The starting design is a 116-residue nanobody (VHH) directed at a DUF2171 domain-containing protein from a Chloroflexota bacterium.

Target: MTDAPNEHAPEARADGSPRVGATLAGAGGRRIGRVDAVFADYLLVRTAGLLPVDLYVPRVEVAGEGDRLAVEIGPDEAYARWHRPLKRAPHD

Starting nanobody: EVKLVESGGGLVQPGGSLRLSCAASGSSVSFVLMGWYRQTPGKQRDLVADIMSDGATIYGDSVKGRFTISRDNTKNTVYLQMNSLKPEDTAVYYCYGLIRGRPAYWGQGTQVTVSS

A model of the two together, with the target as the first chain:
Amino acid sequence: MTDAPNEHAPEARADGSPRVGATLAGAGGRRIGRVDAVFADYLLVRTAGLLPVDLYVPRVEVAGEGDRLAVEIGPDEAYARWHRPLKRAPHD
Amino acid sequence: EVKLVESGGGLVQPGGSLRLSCAASGSSVSFVLMGWYRQTPGKQRDLVADIMSDGATIYGDSVKGRFTISRDNTKNTVYLQMNSLKPEDTAVYYCYGLIRGRPAYWGQGTQVTVSS
């Protein structure tokens, strides 16, 4: 049963999905935002600040799991790429 | 296939220093972020330090000014220089790494004990 020496991090026994509420880090260690929802192909990430916006972050760009998530671009580039001011879902 | 192997743990006096290393095996693997967590028995793990591929670092509050994280991208290796060690730093230190589009990878841990 328990032959694995990977009992060092018990919280990591979940399915490894990104966690709602997790912080998404970006380039320079700068915070992109917080995960509000997890979809099959995207995370919905809400930015911080006085005027928060929603970003649709492709899951293929996200490194990590649970509450440790990162992308390789910074907040300004993330906004430019992943801000979608209209409808709830992509074209599918 | 990707494995992380920690080394450098051990017993050290208060005020002493240790240097932890964590090497990744696996061809052509590029880590977005590598770092260290620590855990004492019965407690939640604490972030010690992260370093991104661009060199940006984040430190846990309790180690700022005493610990320095660095990485060698050519060797997929991350280092933790721990200075001015205190008994409160006693823990198992886990290396971890994040790869784009994948869940986190964790090492098996190395024990650091700070005791007179």

Residues are numbered sequentially along each chain, not by an antibody scheme. All structures and binding effects here are computed rather than measured, and may be mistaken.

The nanobody lays CDR3 along target residues E61 to E65. Its R100 forms a salt bridge with E61, L98 rests against A63 and G64, and the backbone of G101, R102 and A104 hydrogen-bonds to V62, G64 and E65, respectively. In CDR2, M52, D54 and A56 cover the target's small residues G26 to G28. Target R68 meets binder D50, Y37 and Y96, while V32 in CDR1 touches target A63 and E72, and framework Y94 reaches target H8.

Each step makes substitutions in the baseline, the best design so far, and is judged against it.

## Step 1: M52L/A56S

M52L/A56S is predicted to impair binding. In CDR2, M52 lies across target G26 and A27, whereas the shorter, branched leucine contacts G29 instead. S56 keeps the contact with target G28 and adds a hydrogen bond to the G29 backbone. That bond may not repay the lost packing, though the two substitutions cannot be separated. The baseline stays.

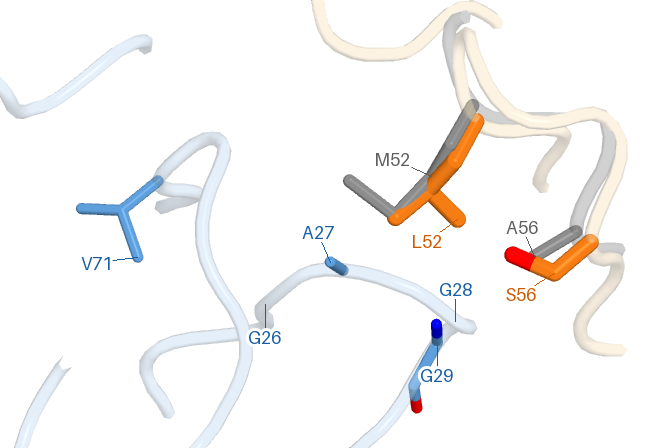
M52L/A56S near target G26 to G29 and V71, with old side chains gray, new ones orange and target residues blue. Here and below, any dashes link polar atoms that lie close in one sampled model; a bond that most other predictions lack is treated as absent in the text.

## Step 2: M52K

M52K versus the baseline gives a large predicted advantage to the baseline. The variant has no reliable placement on the target. Lysine is about as long as methionine, but I suspect its compact charged tip finds too little compensation against target G26 and A27.

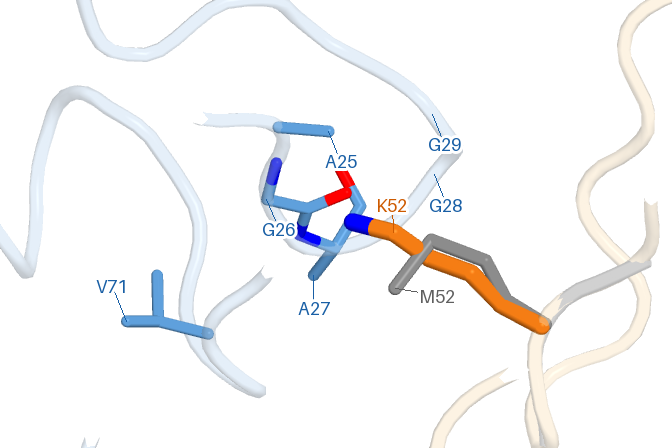
M52K laid onto the earlier design's pose, with target A25 to G29 and V71.

## Step 3: D54N/I58R

In mutant D54N/I58R, predicted binding is greatly diminished, and the binding mode becomes uncertain. Both positions are in CDR2: D54 hydrogen-bonds to the backbone of target G28, and I58 only grazes G29. Asparagine may accept that bond less well, or the long, charged arginine may fit poorly.

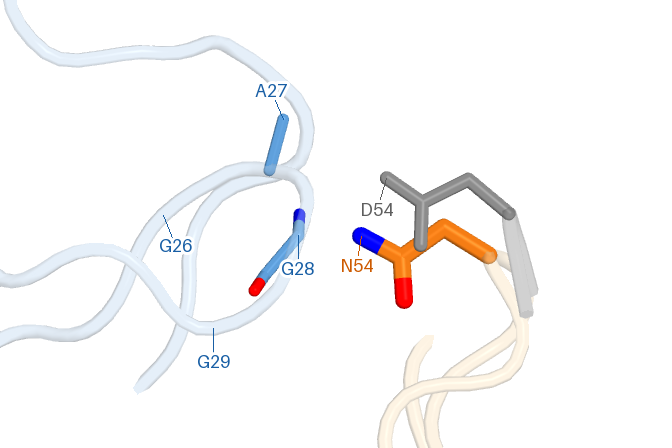
D54N beside target G26 to G29.

## Step 4: R100Y

Following R100Y, the modelled complex shows severely impaired binding and no dependable arrangement. R100 in CDR3 both lies against target E61 and pairs with its charge. Tyrosine offers bulk without a positive charge, so losing the salt bridge is the likely cause.

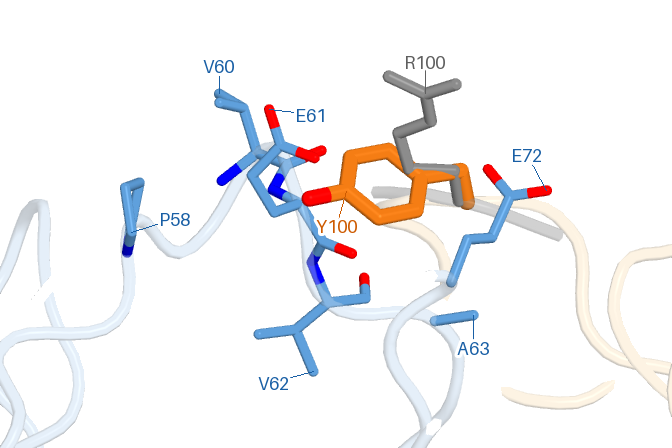
R100Y laid onto the earlier design's pose, with target V60 to A63 and E72.

## Step 5: D50L/L98I

The D50L/L98I variant is predicted to perform far worse than the baseline, with no convincing pose. Leucine at 50 in CDR2 removes the counter-charge for target R68. Isoleucine at 98 moves a branch closer to the CDR3 backbone, where leucine fits against target A63 and G64. Either could be costly.

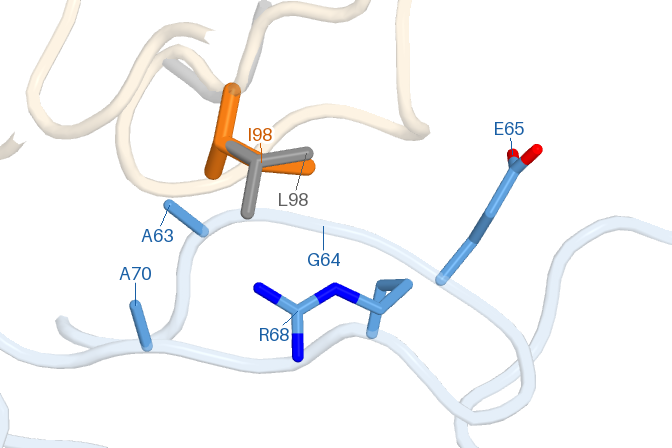
L98I laid onto the earlier design's pose, with target A63 to E65, R68 and A70.

## Step 6: V32I/D50L

V32I/D50L is expected to impair binding severely. The complex again cannot be placed with confidence. Isoleucine adds a carbon where V32 in CDR1 already meets target A63 and E72. D50L is common to this step and the previous one, which points toward the lost R68 salt bridge without proving it.

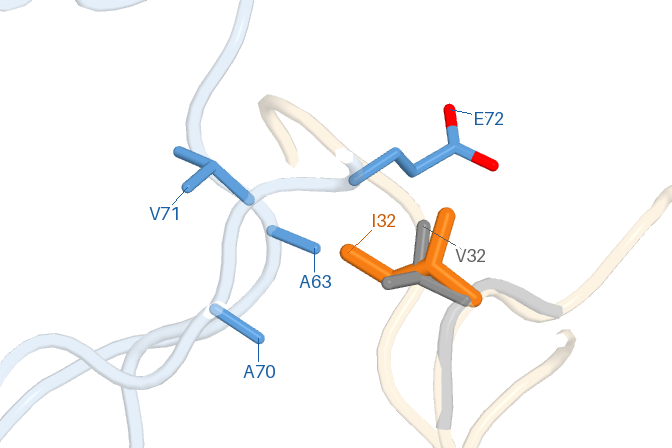
V32I laid onto the earlier design's pose, with target A63 and A70 to E72.

## Step 7: D50Y/Y96F

With D50Y/Y96F, the predicted advantage lies heavily with the baseline. The pair removes two polar partners of target R68, the carboxylate of D50 and the hydrogen-bonding hydroxyl of Y96 in CDR3. No clear pose emerges, plausibly because two rings are poor company for an arginine previously held by a salt bridge.

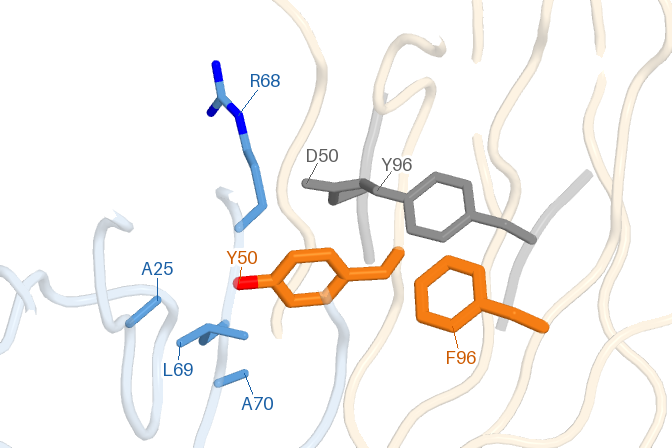
D50Y/Y96F with target A25 and R68 to A70.

## Step 8: I58A

In mutant I58A, predicted binding is preserved. The glancing contact between I58 and target G29 disappears, as do the binder's M52 contact with A27 and Y96 hydrogen bond to R68. None seems essential here. With no gain, the baseline keeps I58.

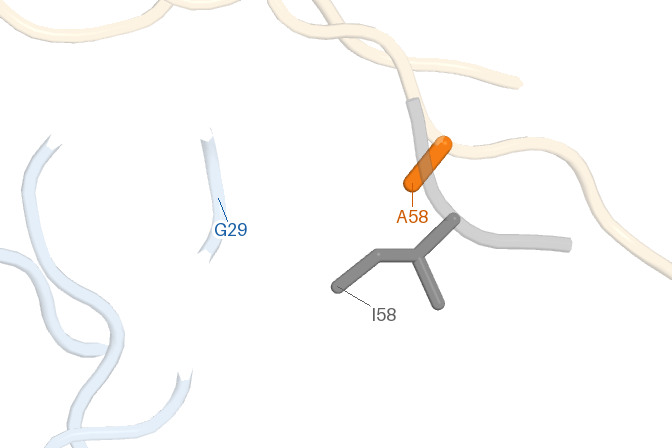
I58A beside target G29.

## Step 9: Y96W

After Y96W, the complex is expected to bind much more weakly, and its geometry is unresolved. Tryptophan lacks the hydroxyl that reaches target R68, but step 8 loses that bond at no evident cost. The larger ring is therefore the likelier problem, perhaps crowding the space around R68.

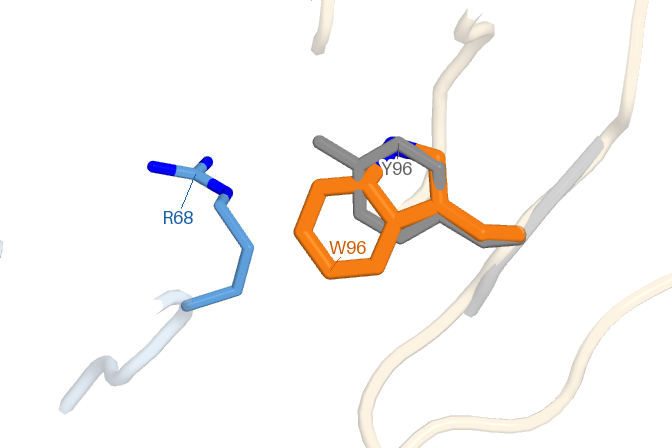
Y96W laid onto the earlier design's pose, with target R68.

## Step 10: M52K/I58T

M52K/I58T performs far worse than the baseline in the prediction, again without a trustworthy pose. M52K alone already does this, so lysine against target G26 and A27 is explanation enough. We learn little about threonine at the peripheral position 58.

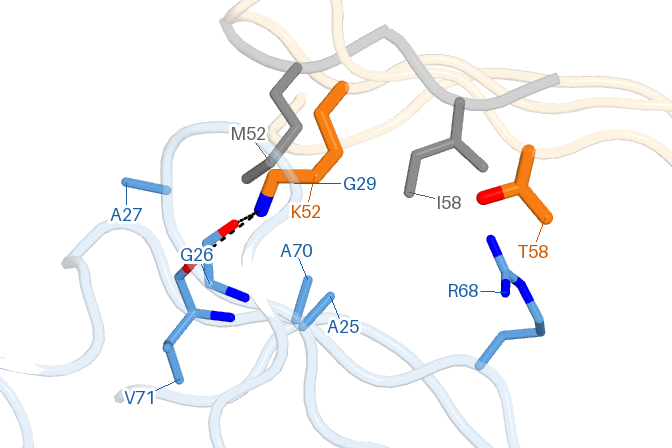
M52K/I58T with target A25 to A27, G29, R68, A70 and V71.

## Step 11: S53I

S53I makes no predicted difference to binding. S53 in CDR2 just brushes target E72, and isoleucine makes no consistent contact at all. The added hydrophobic surface apparently has nothing to cover, and it is not carried forward.

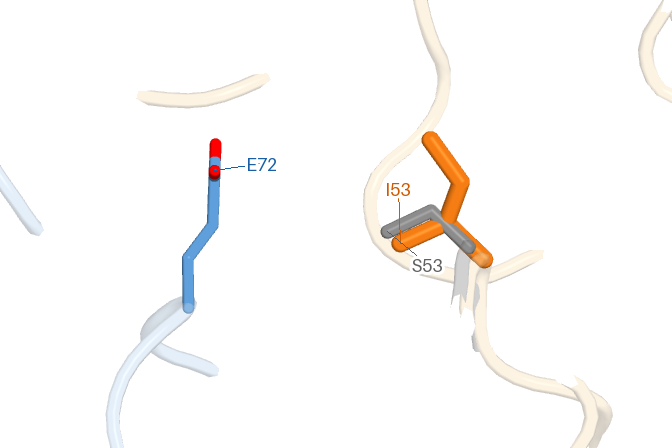
S53I near target E72.

## Step 12: M52L/R100Y

M52L/R100Y against the baseline comes out strongly in the baseline's favor, as predicted binding goes. The variant has no settled position on the target. It alters the packing over target G26 and A27 and removes the E61 salt bridge. R100Y is as damaging alone, and leucine does not rescue it.

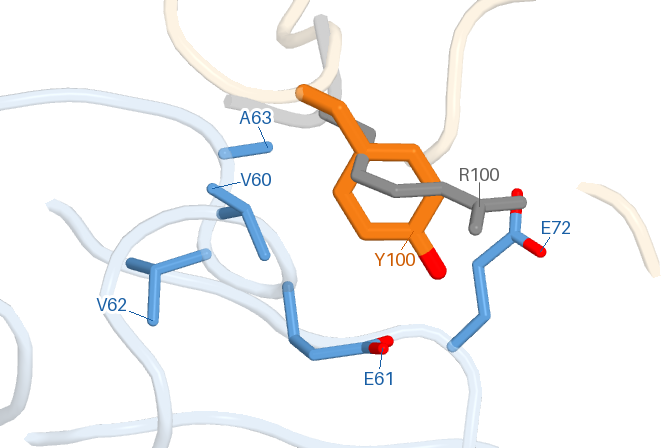
R100Y with target V60 to A63 and E72.

## Step 13: V32K/A104H

Mutant V32K/A104H has sharply diminished predicted binding and no reliable pose. Lysine might seem a partner for target E72, but it replaces a compact valine that also sits against A63. Histidine adds a ring where A104 in CDR3 lies close to target E65. Crowding at either site is plausible.

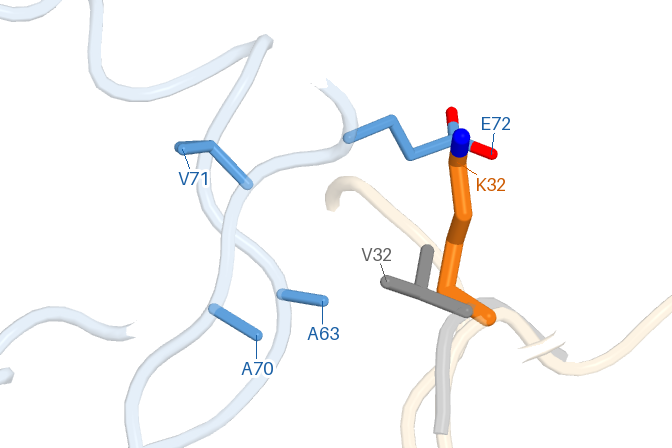
V32K laid onto the earlier design's pose, with target A63 and A70 to E72.

## Step 14: M52R/R100K

Following M52R/R100K, the modelled complex shows improved binding. R52 keeps the contact with target G26, gives up A27, and hydrogen-bonds to the backbone of both G26 and V71. Its broad guanidinium can span separate carbonyls, which may be why it suits a site where lysine does not. K100 retains the salt bridge to target E61 and adds one to E72.

Both substitutions make new contacts, so neither can take sole credit. The pair becomes the baseline.

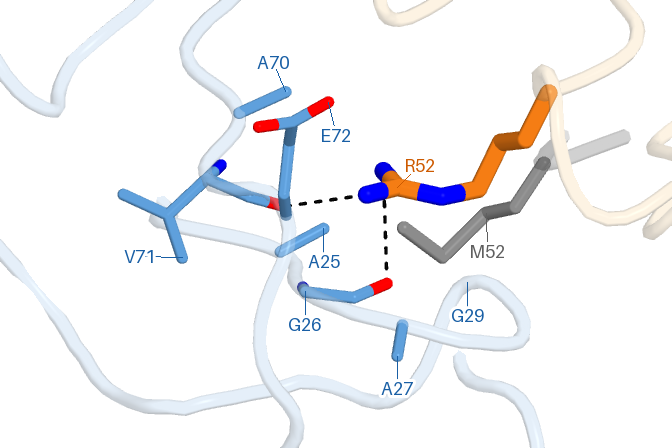
M52R with target A25 to A27, G29 and A70 to E72.

## Step 15: S30R/R52M

The S30R/R52M variant is predicted to perform far worse than the new baseline. In CDR1, R30 forms a salt bridge with target E72, where serine had no stable contact. M52 still touches target G26 but cannot make the hydrogen bonds to G26 and V71. Their loss is the simplest explanation, although R30 might also compete with K100 for E72. The baseline keeps S30 and R52.

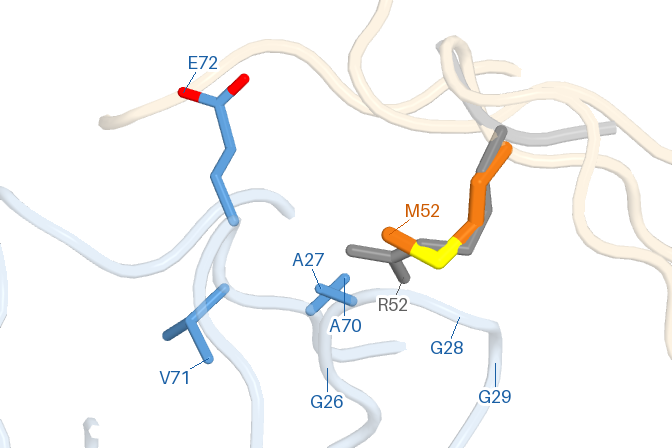
R52M with target G26 to G29 and A70 to E72.

## Step 16: I99V/A104N

I99V/A104N is predicted to improve binding. Both CDR3 positions keep their contacts: V99 skims target V62 to G64 as isoleucine did, and N104 lies against E65 with the same backbone hydrogen bond. The pose shifts, however, and the binder loses the Y96 bond to R68, the R102 backbone bond to G64 and the P103 contact with E65. These contacts do not explain the gain. Both substitutions are carried forward.

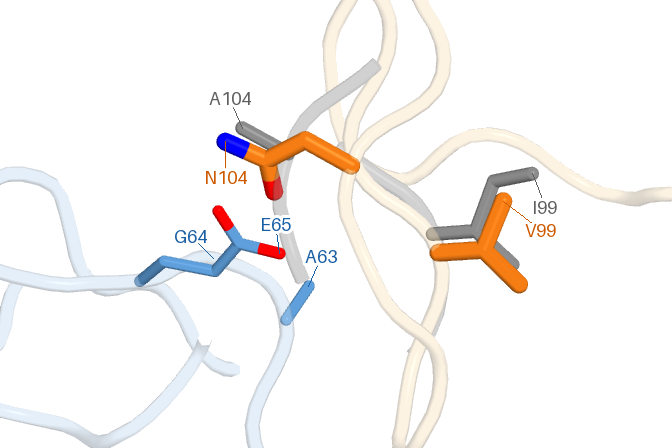
I99V/A104N along target A63 to E65.

## Step 17: G101Q

For G101Q versus the baseline, the predicted advantage goes to the baseline. Glutamine keeps the backbone hydrogen bond to target V62 and adds contact with V60. Binder Y37 and Y96 also regain hydrogen bonds to R68, and K100 touches V62. The extra contacts give no hint of a penalty; perhaps this part of CDR3 needs glycine's backbone freedom. G101 stays.

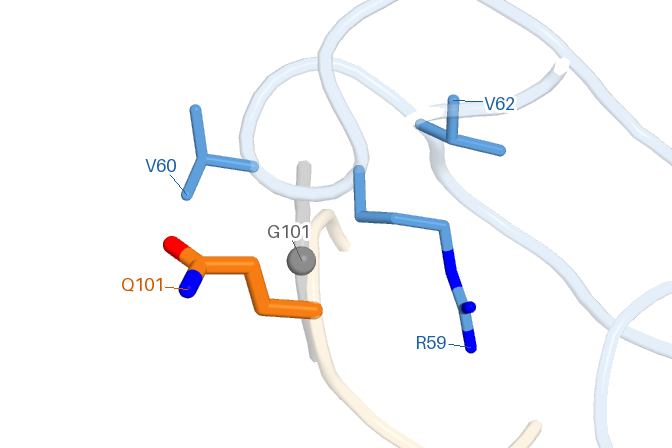
G101Q with target R59, V60 and V62.

## Step 18: L33I

In mutant L33I, predicted binding is enhanced. This CDR1 residue makes only faint contact with target R68 and A70, before and after. The new interaction lies elsewhere, between the backbone of framework W106 and target N6. The β-branched side chain may subtly change how the nanobody sits, but that is an inference. L33I is kept.

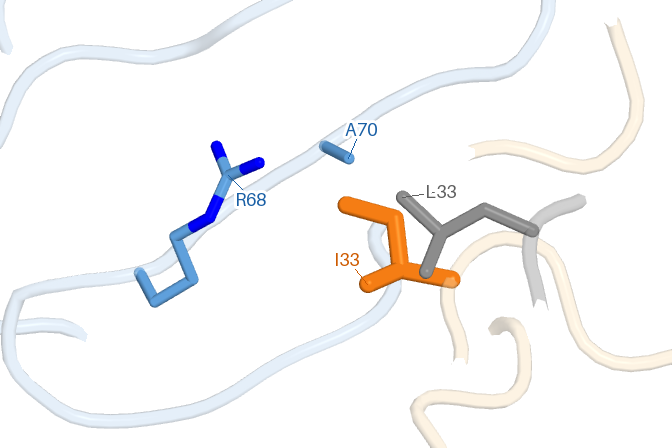
L33I near target R68 and A70.

## The final design

The best design carries L33I/M52R/I99V/R100K/A104N. It is predicted to bind far better than the start, with a confidently modelled interface.

Final nanobody: EVKLVESGGGLVQPGGSLRLSCAASGSSVSFVIMGWYRQTPGKQRDLVADIRSDGATIYGDSVKGRFTISRDNTKNTVYLQMNSLKPEDTAVYYCYGLVKGRPNYWGQGTQVTVSS

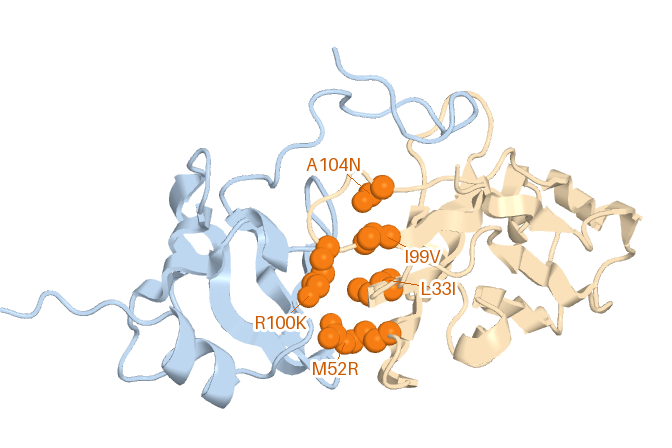
The whole final complex, with the target pale blue, the binder pale orange and side chains that differ from the start as orange spheres.

## What this target wants

The predictions favor a binder that pairs the target's charges and hydrogen-bonds to its exposed backbone. Position 100 should be positive, with lysine reaching both target E61 and E72. Arginine at 52 links the backbone of target G26 and V71, beside binder D54 and A56 over G28. Aspartate at 50 pairs with target R68, and every variant lacking it fares badly, though each has a second substitution.

Along target V62 to E65, the favored CDR3 has leucine at 98, glycine at 101, and valine at 99 together with asparagine at 104. CDR1 has compact branched residues, V32 and I33. Framework R45, Y94 and W106 complete the modelled interface at target N6, A9 and P10.

The predictions argue against lysine at 52, tyrosine at 100, tryptophan at 96 and glutamine at 101, while S53I and I58A make little difference. Added contacts alone are a poor guide, since several variants gain a hydrogen bond or salt bridge and are still predicted to bind less well.